Client: The target is the UPF0102 protein UZ11_BCD004000653 from Bacteroidota, possibly just one domain of it. The site lies mainly along a helix near the start of its chain.

The target sequence is: MKSNRLIGEKGESIACQYLIEHGYTLLERNWTVGHKEIDIICKDDDLYVFVEVKTRKVLKQGLPEESISEQKIKSVTDAALIFLEDKKYKDIRFDVISIILKNESQFELLHIKDAFY

The starting binder, a 126-residue nanobody, is: EVQLLESGGGLVQAGDSLRLSCAASGRTFSISAMGWFRQAPGKEREFVAAILLIFGTTYYADSVKGRFTISRDNAKNTVYLQMNSLKPEDTAIYYCAAAPFPTSGGSFPPEEFGYWGQGTQVTVSS

In silico complex, binder last:
């Protein structure tokens, strides 16, 4: 059985490659400030997008996108503002990419745009 | 661990074509990109081509664009480098490489690749 860390790393790789394939510019992965972490920071043209990646195996209960606590939302939004302190921007977006790993080569992916604020 | 085995090198004449293969074995779940680097005598190892294994996005060094094509056979965990219109300056040892996380948007520095093959010689005579 694959470790939870390995499963999470695979999910993040899938999410990064999905965003690249869909025309996003990848800026950062696993960006940290203090105790806060943002899984992926990217741009859709001029729009900054902060992405939380949730990964589950098909044998686990629940869907990955169901469990973003208010505490996690606060942490990600605070970190995003710190990231943007030295940048010009008009708007930002917070997304979730939900991934269900079915086996070594198969997955299901849902990109939830504007998932929280 | 991941093991990479290159094949397909050889001696050819300028203008010829050659196809390199790289078979990956072991813990292939943990890799997300594969590619090719080359090293001519007395020079630094340089990026040639890469493919992202999930969606098949490809990247090429400017010196090989239009002449080389990277591809993958998912069922065989194998990547290929089709090299057309070969030139003497393509002479090098070609190395297959694999990485867990090439997330740098088209930048493929050798230090991001954790697994390397032993290399296969390509010699292009004029």
């Amino acid at each position: 059985m694959k470790s939870n860390r390995l499963i999470g790393e695979k999910g993040e790789s899938i999410a990064c490659q999905y965003l690249i394939e869909h025309g996003y510019t990848l800026l950062e992965r696993n960006w940290t400030v203090g105790h806060k972490e943002i899984d992926i920071i990217c741009k859709d043209d001029d729009l900054y997008v902060f992405v939380e990646v949730k990964t589950r195996k098909v044998l686990k209960q629940g869907l990955p996108e169901e469990s973003i606590s208010e505490q996690k939302i606060k942490s990600v939004t605070d970190a995003a503002l710190i990231f943007l302190e030295d940048k010009k921007y008009k708007d930002i977006r917070f997304d979730v990419i939900s991934i269900i790993l079915k086996n070594e080569s198969q997955f299901e992916l849902l990109h939830i745009k504007d998932a929280f604020y | 661990e991941v093991q990479l085995l290159e094949s397909g090198g050889g001696l050819v004449q300028a203008g010829d074509s050659l196809r390199l293969s790289c078979a990956a074995s072991g813990r292939t779940f943990s890799i997300s990109a594969m590619g090719w680097f080359r090293q001519a005598p007395g020079k630094e190892r340089e990026f040639v081509a890469a493919i992202l294994l999930i969606f098949g996005t490809t990247y090429y060094a400017d010196s090989v664009k239009g002449r080389f094509t990277i591809s993958r056979d998912n069922a065989k965990n194998t990547v290929y480098l089709q090299m057309n219109s070969l030139k003497p300056e393509d002479t090098a040892i070609y190395y297959c490489a694999a990485a867990p996380f090439p997330t740098s948007g088209g930048s493929f520095p050798p230090e991001e690749f954790g697994y390397w093959g032993q290399g296969t010689q390509v010699t292009v005579s004029s």

How do they meet?

Consultant: All structures and binding outcomes here are computed; none is measured. Numbering runs sequentially along each chain, without an antibody scheme.

In the binder's CDR1 loop, Phe29 rests against target Lys2, Leu6 and Lys10, while Ser32 hydrogen-bonds to target Ser13 and Gln17. In CDR2, Leu52, Ile54 and Phe55 gather around target Gln17, and Thr57 hydrogen-bonds to target Glu21. In CDR3, Phe101 lies against target Glu9, Ser13 and Arg29.

Client: Call the best binder so far the template. Would a mutant with serine 30 to histidine, leucine 53 to methionine and tyrosine 59 to arginine outcompete it?

Consultant: No, it is predicted to lose. In the template, Ser30 has no steady partner, Leu53 grazes target Gln17 and Tyr59 grazes target Ile20. These light contacts don't explain the loss, and the mutant cannot be placed reliably.

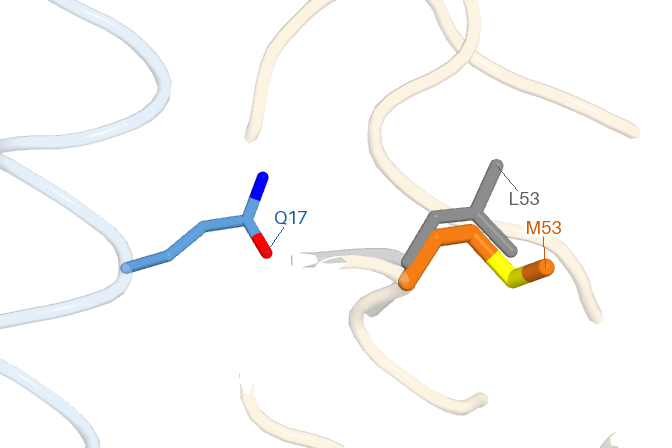
Leucine 53 to methionine near target Gln17, with the old side chain gray, the new one orange and target residues blue. Only one of the repeated predictions is pictured each time, with dashes for its possible hydrogen bonds; a bond that most other predictions lack is treated as absent in the text.

Client: Good or bad for binding: serine 32 to proline, phenylalanine 55 to tyrosine and phenylalanine 101 to methionine?

Consultant: Very bad, by prediction, with no dependable binding position. Proline removes the hydroxyl that bonds to target Ser13, tyrosine adds one to a ring packed against target Tyr18 and Phe107, and methionine replaces the ring beside target Arg29. Any of them could be responsible.

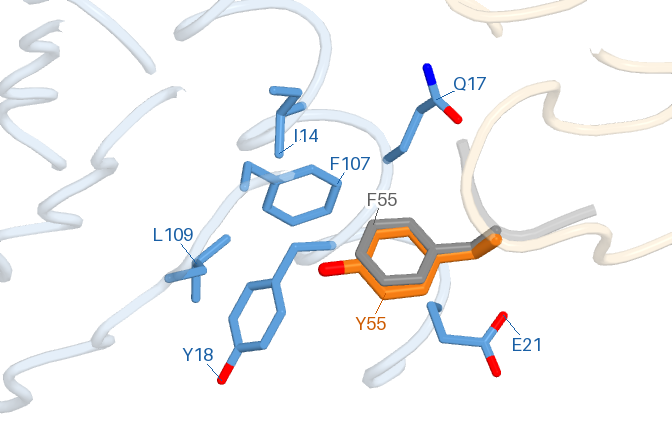
Phenylalanine 55 to tyrosine among target Gln17, Tyr18, Glu21 and Phe107.

Client: With phenylalanine 101 to threonine, does the mutant bind more tightly or more loosely than the template?

Consultant: More tightly, as modelled, so it becomes the template. The ring's packing on target Glu9, Ser13 and Arg29 gives way to a backbone hydrogen bond with that arginine. Binder Pro100 gains a backbone bond to target Ser13, though binder Phe55 loses target Phe107. A smaller residue probably lets the loop's backbone approach this polar patch.

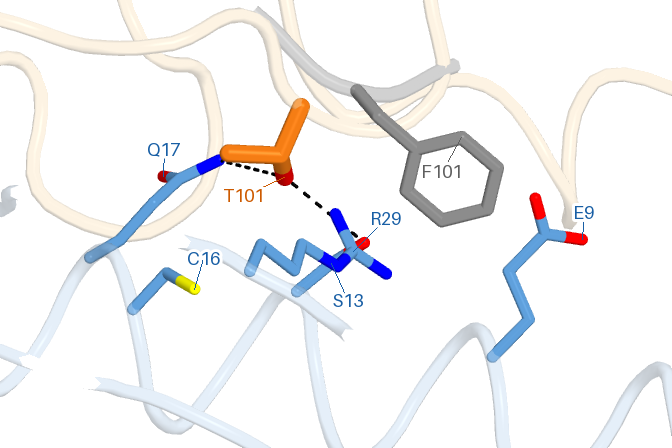
Phenylalanine 101 to threonine beside target Glu9, Ser13 and Arg29.

Client: How is binding affected by alanine 33 to glutamine, isoleucine 54 to threonine and serine 104 to asparagine?

Consultant: Positively, in the prediction, and all three carry forward. Binder Thr54 keeps isoleucine's backbone bond to target Gln17 and packing on target Phe107, and adds a side-chain hydrogen bond to that glutamine. Binder Asn104 packs against target Thr25 and Leu26 and bonds to the latter's backbone, where serine only brushed the leucine. Position 33 has no steady contact either way.

The binder also shifts. Its Arg27 forms a salt bridge with target Glu9 but nears the like-charged target Arg5, and its Phe29 loses contacts. The new hydrogen bonds plausibly help, but no change is isolated.

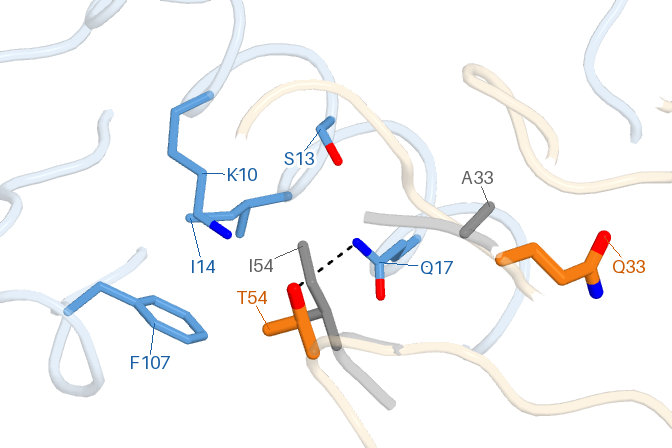
Isoleucine 54 to threonine and alanine 33 to glutamine, with target Ser13, Ile14, Gln17 and Phe107.

Client: Do arginine 27 to tyrosine, leucine 52 to tryptophan and proline 102 to aspartate weaken or strengthen binding?

Consultant: They greatly weaken predicted binding, and no reliable complex emerges. Binder Pro102 sits against target Cys16, Gln17, Ile20 and Leu26, a largely nonpolar patch that probably suits aspartate poorly. However, the mutant also removes the Arg27 salt bridge and adds bulk at the lightly touching Leu52, so the cause stays open.

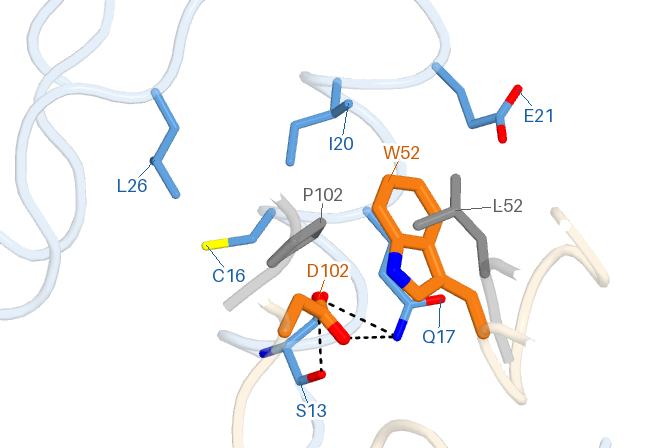
Proline 102 to aspartate and leucine 52 to tryptophan, with target Cys16, Gln17, Ile20 and Leu26.

Client: What is your best estimate for threonine 54 to methionine, tyrosine 59 to leucine and threonine 103 to methionine?

Consultant: They weaken binding greatly, by this estimate, and the binder sits differently. Its Met54 loses threonine's hold on target Gln17 and Phe107. Binder positions 59 and 103 both stop grazing target Ile20, and Met103 meets target Phe107 instead. Losing the hydrogen bonds may free CDR2 to move.

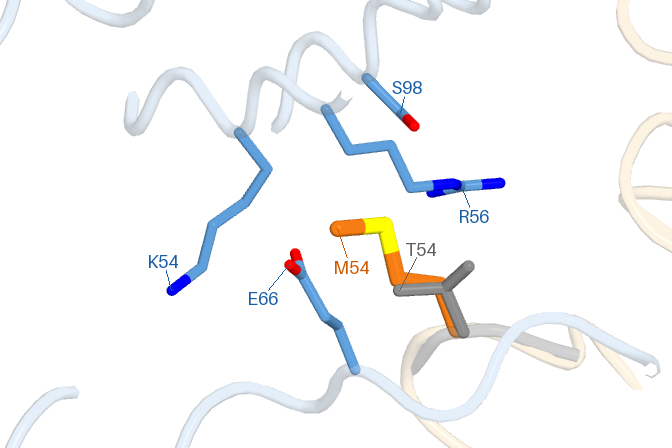
Threonine 54 to methionine, with the old binder overlaid on the mutant's pose, near target Lys54, Arg56, Glu66 and Ser98.

Client: Would glycine 105 to lysine let the mutant outcompete the template?

Consultant: Yes, the prediction is that it would, and it becomes the template. Glycine has no steady contact at this CDR3 position, lysine just reaches target Ile20, and binder Thr101 gains packing on target Arg29. The benefit may be indirect, through a less flexible loop.

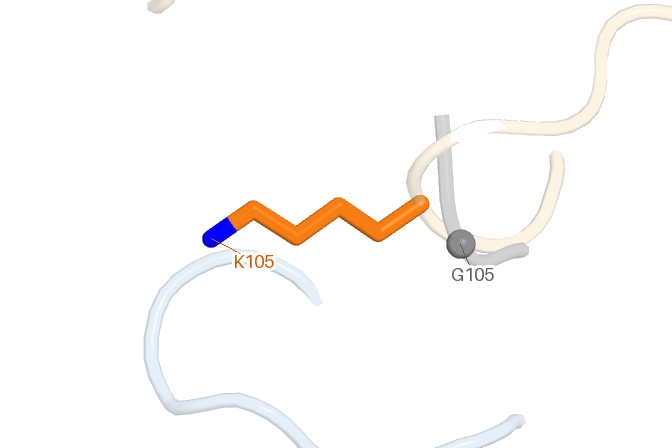
Glycine 105 to lysine, with no target residue close enough to be drawn.

Client: Good or bad: serine 32 to aspartate, threonine 54 to serine and phenylalanine 55 to alanine?

Consultant: Very bad, as computed, and the mutant's placement is uncertain. Aspartate puts a charge where serine bonds to target Ser13. Binder Ser54 keeps a hydroxyl but lacks threonine's methyl for packing on target Ile14 and Phe107, and alanine removes the ring against target Tyr18. Lost packing is a plausible contributor.

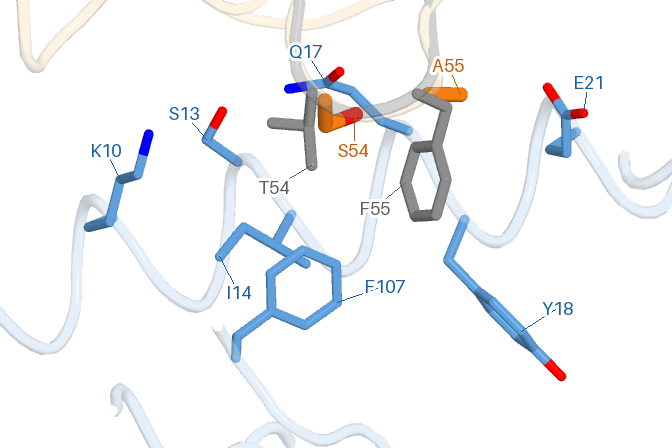
Threonine 54 to serine and phenylalanine 55 to alanine, overlaid on the template's pose, with target Ile14, Gln17, Tyr18 and Phe107.

Client: Is binding tighter or looser with arginine 27 to glutamine, isoleucine 31 to leucine and threonine 58 to alanine?

Consultant: Tighter, by prediction, and this is the new template. Binder Gln27 gives up both the salt bridge to target Glu9 and the closeness to target Arg5. Position 31 still touches only lightly, and position 58 still has no steady partner. Binder Phe29 regains packing on target Lys2 and Ile7 and a backbone bond to target Lys10. Relieving repulsion may let CDR1 settle, though the three changes share the credit.

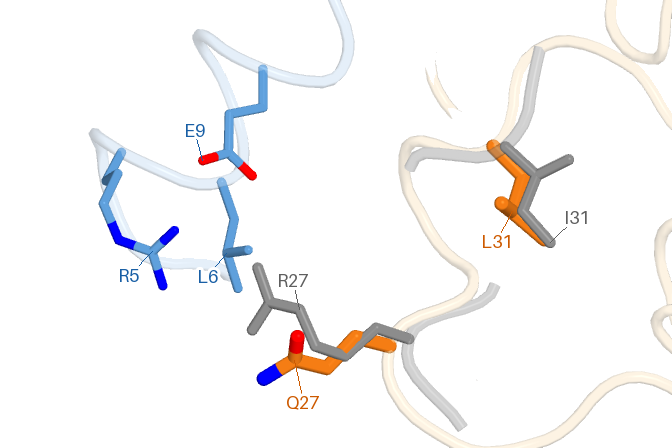
Isoleucine 31 to leucine and arginine 27 to glutamine, with target Arg5, Leu6 and Glu9.

Client: How does phenylalanine 55 to valine affect binding?

Consultant: Very negatively, in the model. Valine still contacts target Gln17 and picks up target Glu21, but loses the ring's packing against target Tyr18 and Phe107. This single change suggests that reaching those aromatic residues matters greatly.

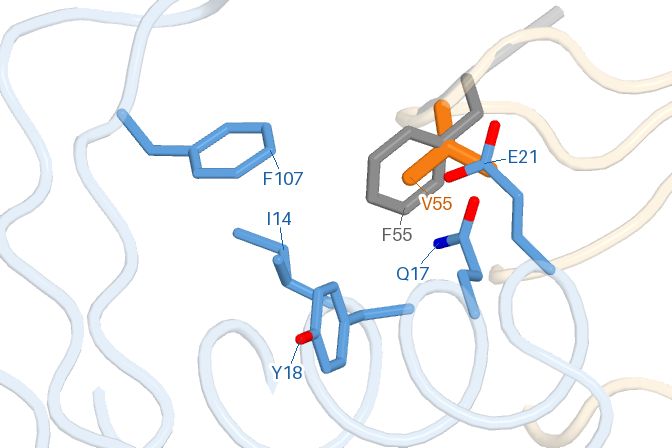
Phenylalanine 55 to valine among target Gln17, Tyr18, Glu21 and Phe107.

Client: Does leucine 52 to serine weaken or strengthen binding?

Consultant: It weakens modelled binding greatly. Leucine only skims target Gln17 and Glu21, and serine still skims the glutamine, so direct contacts explain little. Elsewhere, binder Thr57 and Tyr59 gain contacts with target Glu21, while binder Ser30, Ser32 and Leu53 lose contacts with target Glu9, Ser13 and Gln17, respectively. Leucine probably helps position both loops.

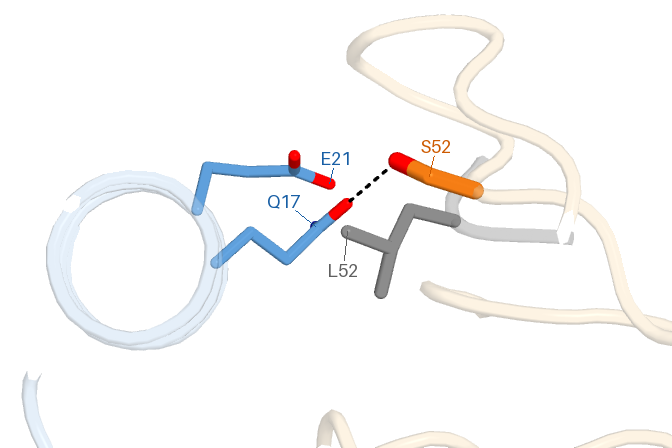
Leucine 52 to serine near target Gln17 and Glu21.

Client: What do you estimate for threonine 57 to valine, threonine 101 to serine and lysine 105 to isoleucine?

Consultant: Much weaker binding, by this estimate, with no trustworthy arrangement. Valine lacks the hydroxyl that bonds to target Glu21, serine offers less surface to target Arg29, and isoleucine removes a positive charge near that same glutamate. Their effects cannot be separated.

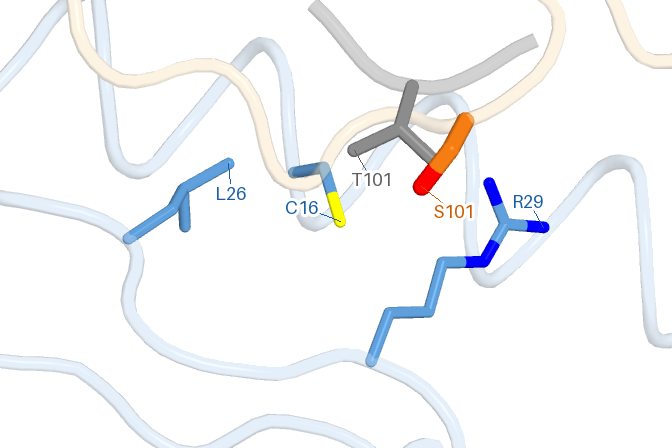
Threonine 101 to serine, overlaid on the template's pose, with target Cys16, Leu26 and Arg29.

Client: Would a mutant with serine 30 to glycine outcompete the template?

Consultant: Plausibly not; they are predicted to be evenly matched, and the template stays. Serine packs against target Glu9 and bonds to the backbone of target Lys10, whereas glycine merely brushes target Ser13. Those serine contacts appear dispensable.

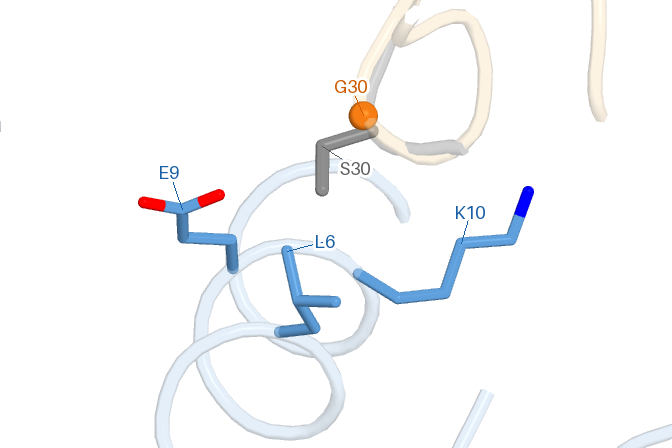
Serine 30 to glycine near target Leu6, Glu9 and Lys10.

Client: Good or bad for binding: threonine 54 to leucine?

Consultant: Bad, by prediction. Leucine keeps the packing on target Ile14 and Phe107 and the backbone bond to target Gln17, but loses the side-chain bond. Binder Phe55 also loses target Phe107. Threonine probably suits this spot by supplying a hydroxyl without crowding its neighbor.

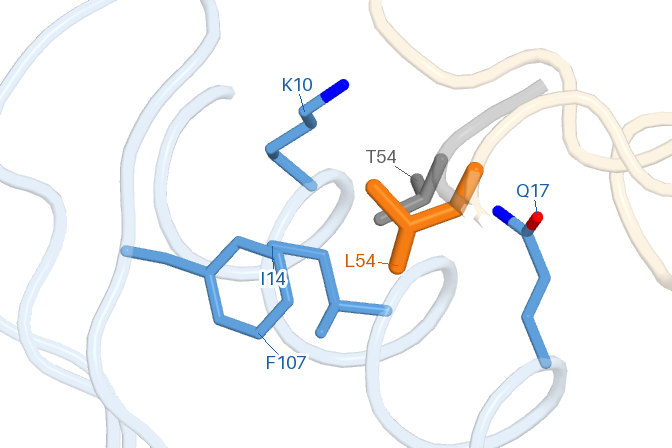
Threonine 54 to leucine beside target Ile14, Gln17 and Phe107.

Client: Does leucine 53 to lysine make binding tighter or looser?

Consultant: Looser, as computed. The backbone hydrogen bond to target Gln17 fades to a glancing contact. Since lysine has the same backbone atoms, leucine's side chain presumably helps hold them in place.

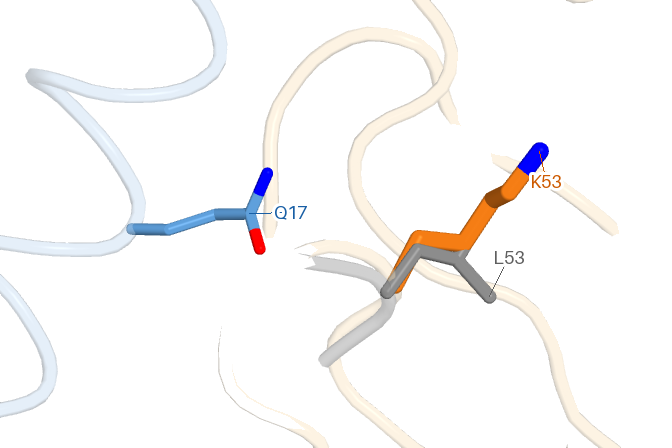
Leucine 53 to lysine near target Gln17.

Client: How is binding affected by serine 32 to threonine?

Consultant: Negatively, in the prediction. Threonine packs against target Ser13 and Gln17 but loses the hydrogen bond to that serine. Binder Phe29, Ser30 and Thr101 also lose some packing, suggesting too little room for an extra methyl.

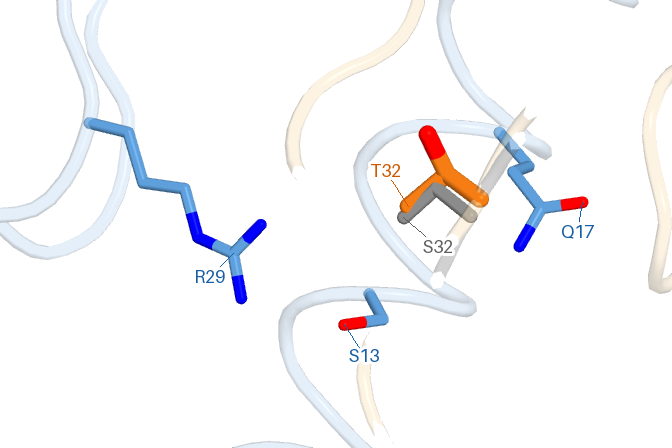
Serine 32 to threonine with target Ser13, Gln17 and Arg29.

Client: Do leucine 52 to aspartate, threonine 54 to isoleucine and phenylalanine 55 to leucine weaken or strengthen binding?

Consultant: They are expected to weaken it greatly, and no convincing fit appears. Aspartate brings a like charge near target Glu21, isoleucine lacks the hydroxyl for target Gln17, and leucine replaces the ring against target Tyr18 and Phe107. The single changes at these positions suggest that each could contribute.

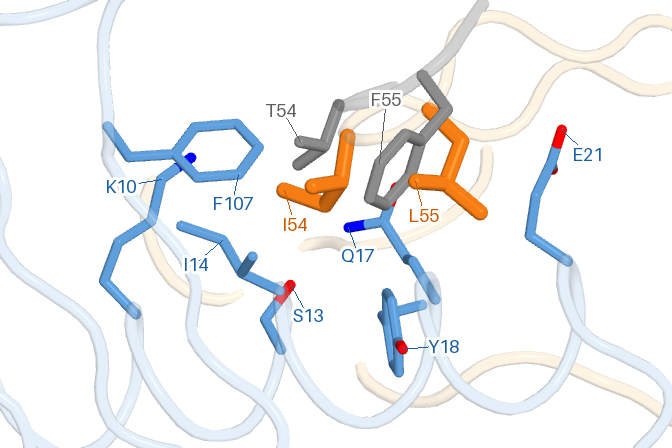
Threonine 54 to isoleucine and phenylalanine 55 to leucine, overlaid on the template's pose, with target Ile14, Gln17, Tyr18 and Phe107.

Client: Which design is best overall?

Consultant: The current template, which differs from the start in carrying Gln27, Leu31, Gln33, Thr54, Ala58, Thr101, Asn104 and Lys105. It is predicted to bind far better, with a confidently modelled interface.

Its sequence is: EVQLLESGGGLVQAGDSLRLSCAASGQTFSLSQMGWFRQAPGKEREFVAAILLTFGTAYYADSVKGRFTISRDNAKNTVYLQMNSLKPEDTAIYYCAAAPTPTNKGSFPPEEFGYWGQGTQVTVSS

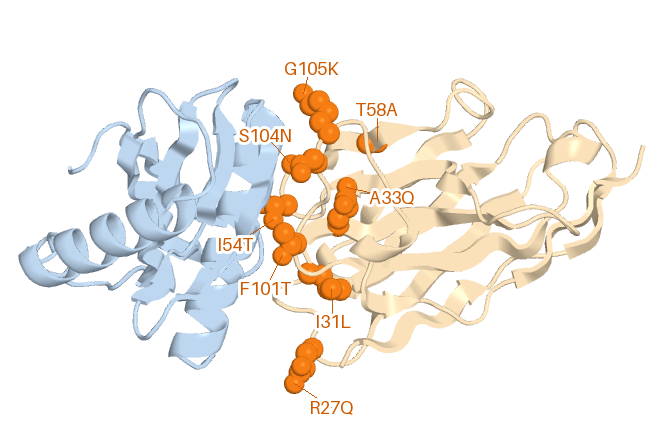
The whole final complex, with the target pale blue, the binder pale orange and side chains that differ from the start as orange spheres.

Client: What does this target want from a binder?

Consultant: The predictions favor small polar residues along the target helix, flanked by nonpolar packing. Around target Gln17, they favor binder Ser32 bonding to target Ser13, a compact hydroxyl-bearing Thr54, and a Phe55 ring reaching target Tyr18 and Phe107. Binder Leu52 and Leu53 seem to support this arrangement. Further out, binder Phe29 covers the start of the helix and Thr57 bonds to target Glu21.

In CDR3, they favor threonine over phenylalanine at 101, beside target Arg29, and lysine over glycine at 105. Binder Pro102 and Asn104 cover the patch around target Ile20 and Leu26, though neither is examined alone.

They disfavor extra bulk at binder position 32, a larger nonpolar residue at 54, shrinking 55, and polar or charged replacements at 52 and 53. Binder position 30 tolerates glycine despite its contacts, while the lightly touching Leu52 is best kept.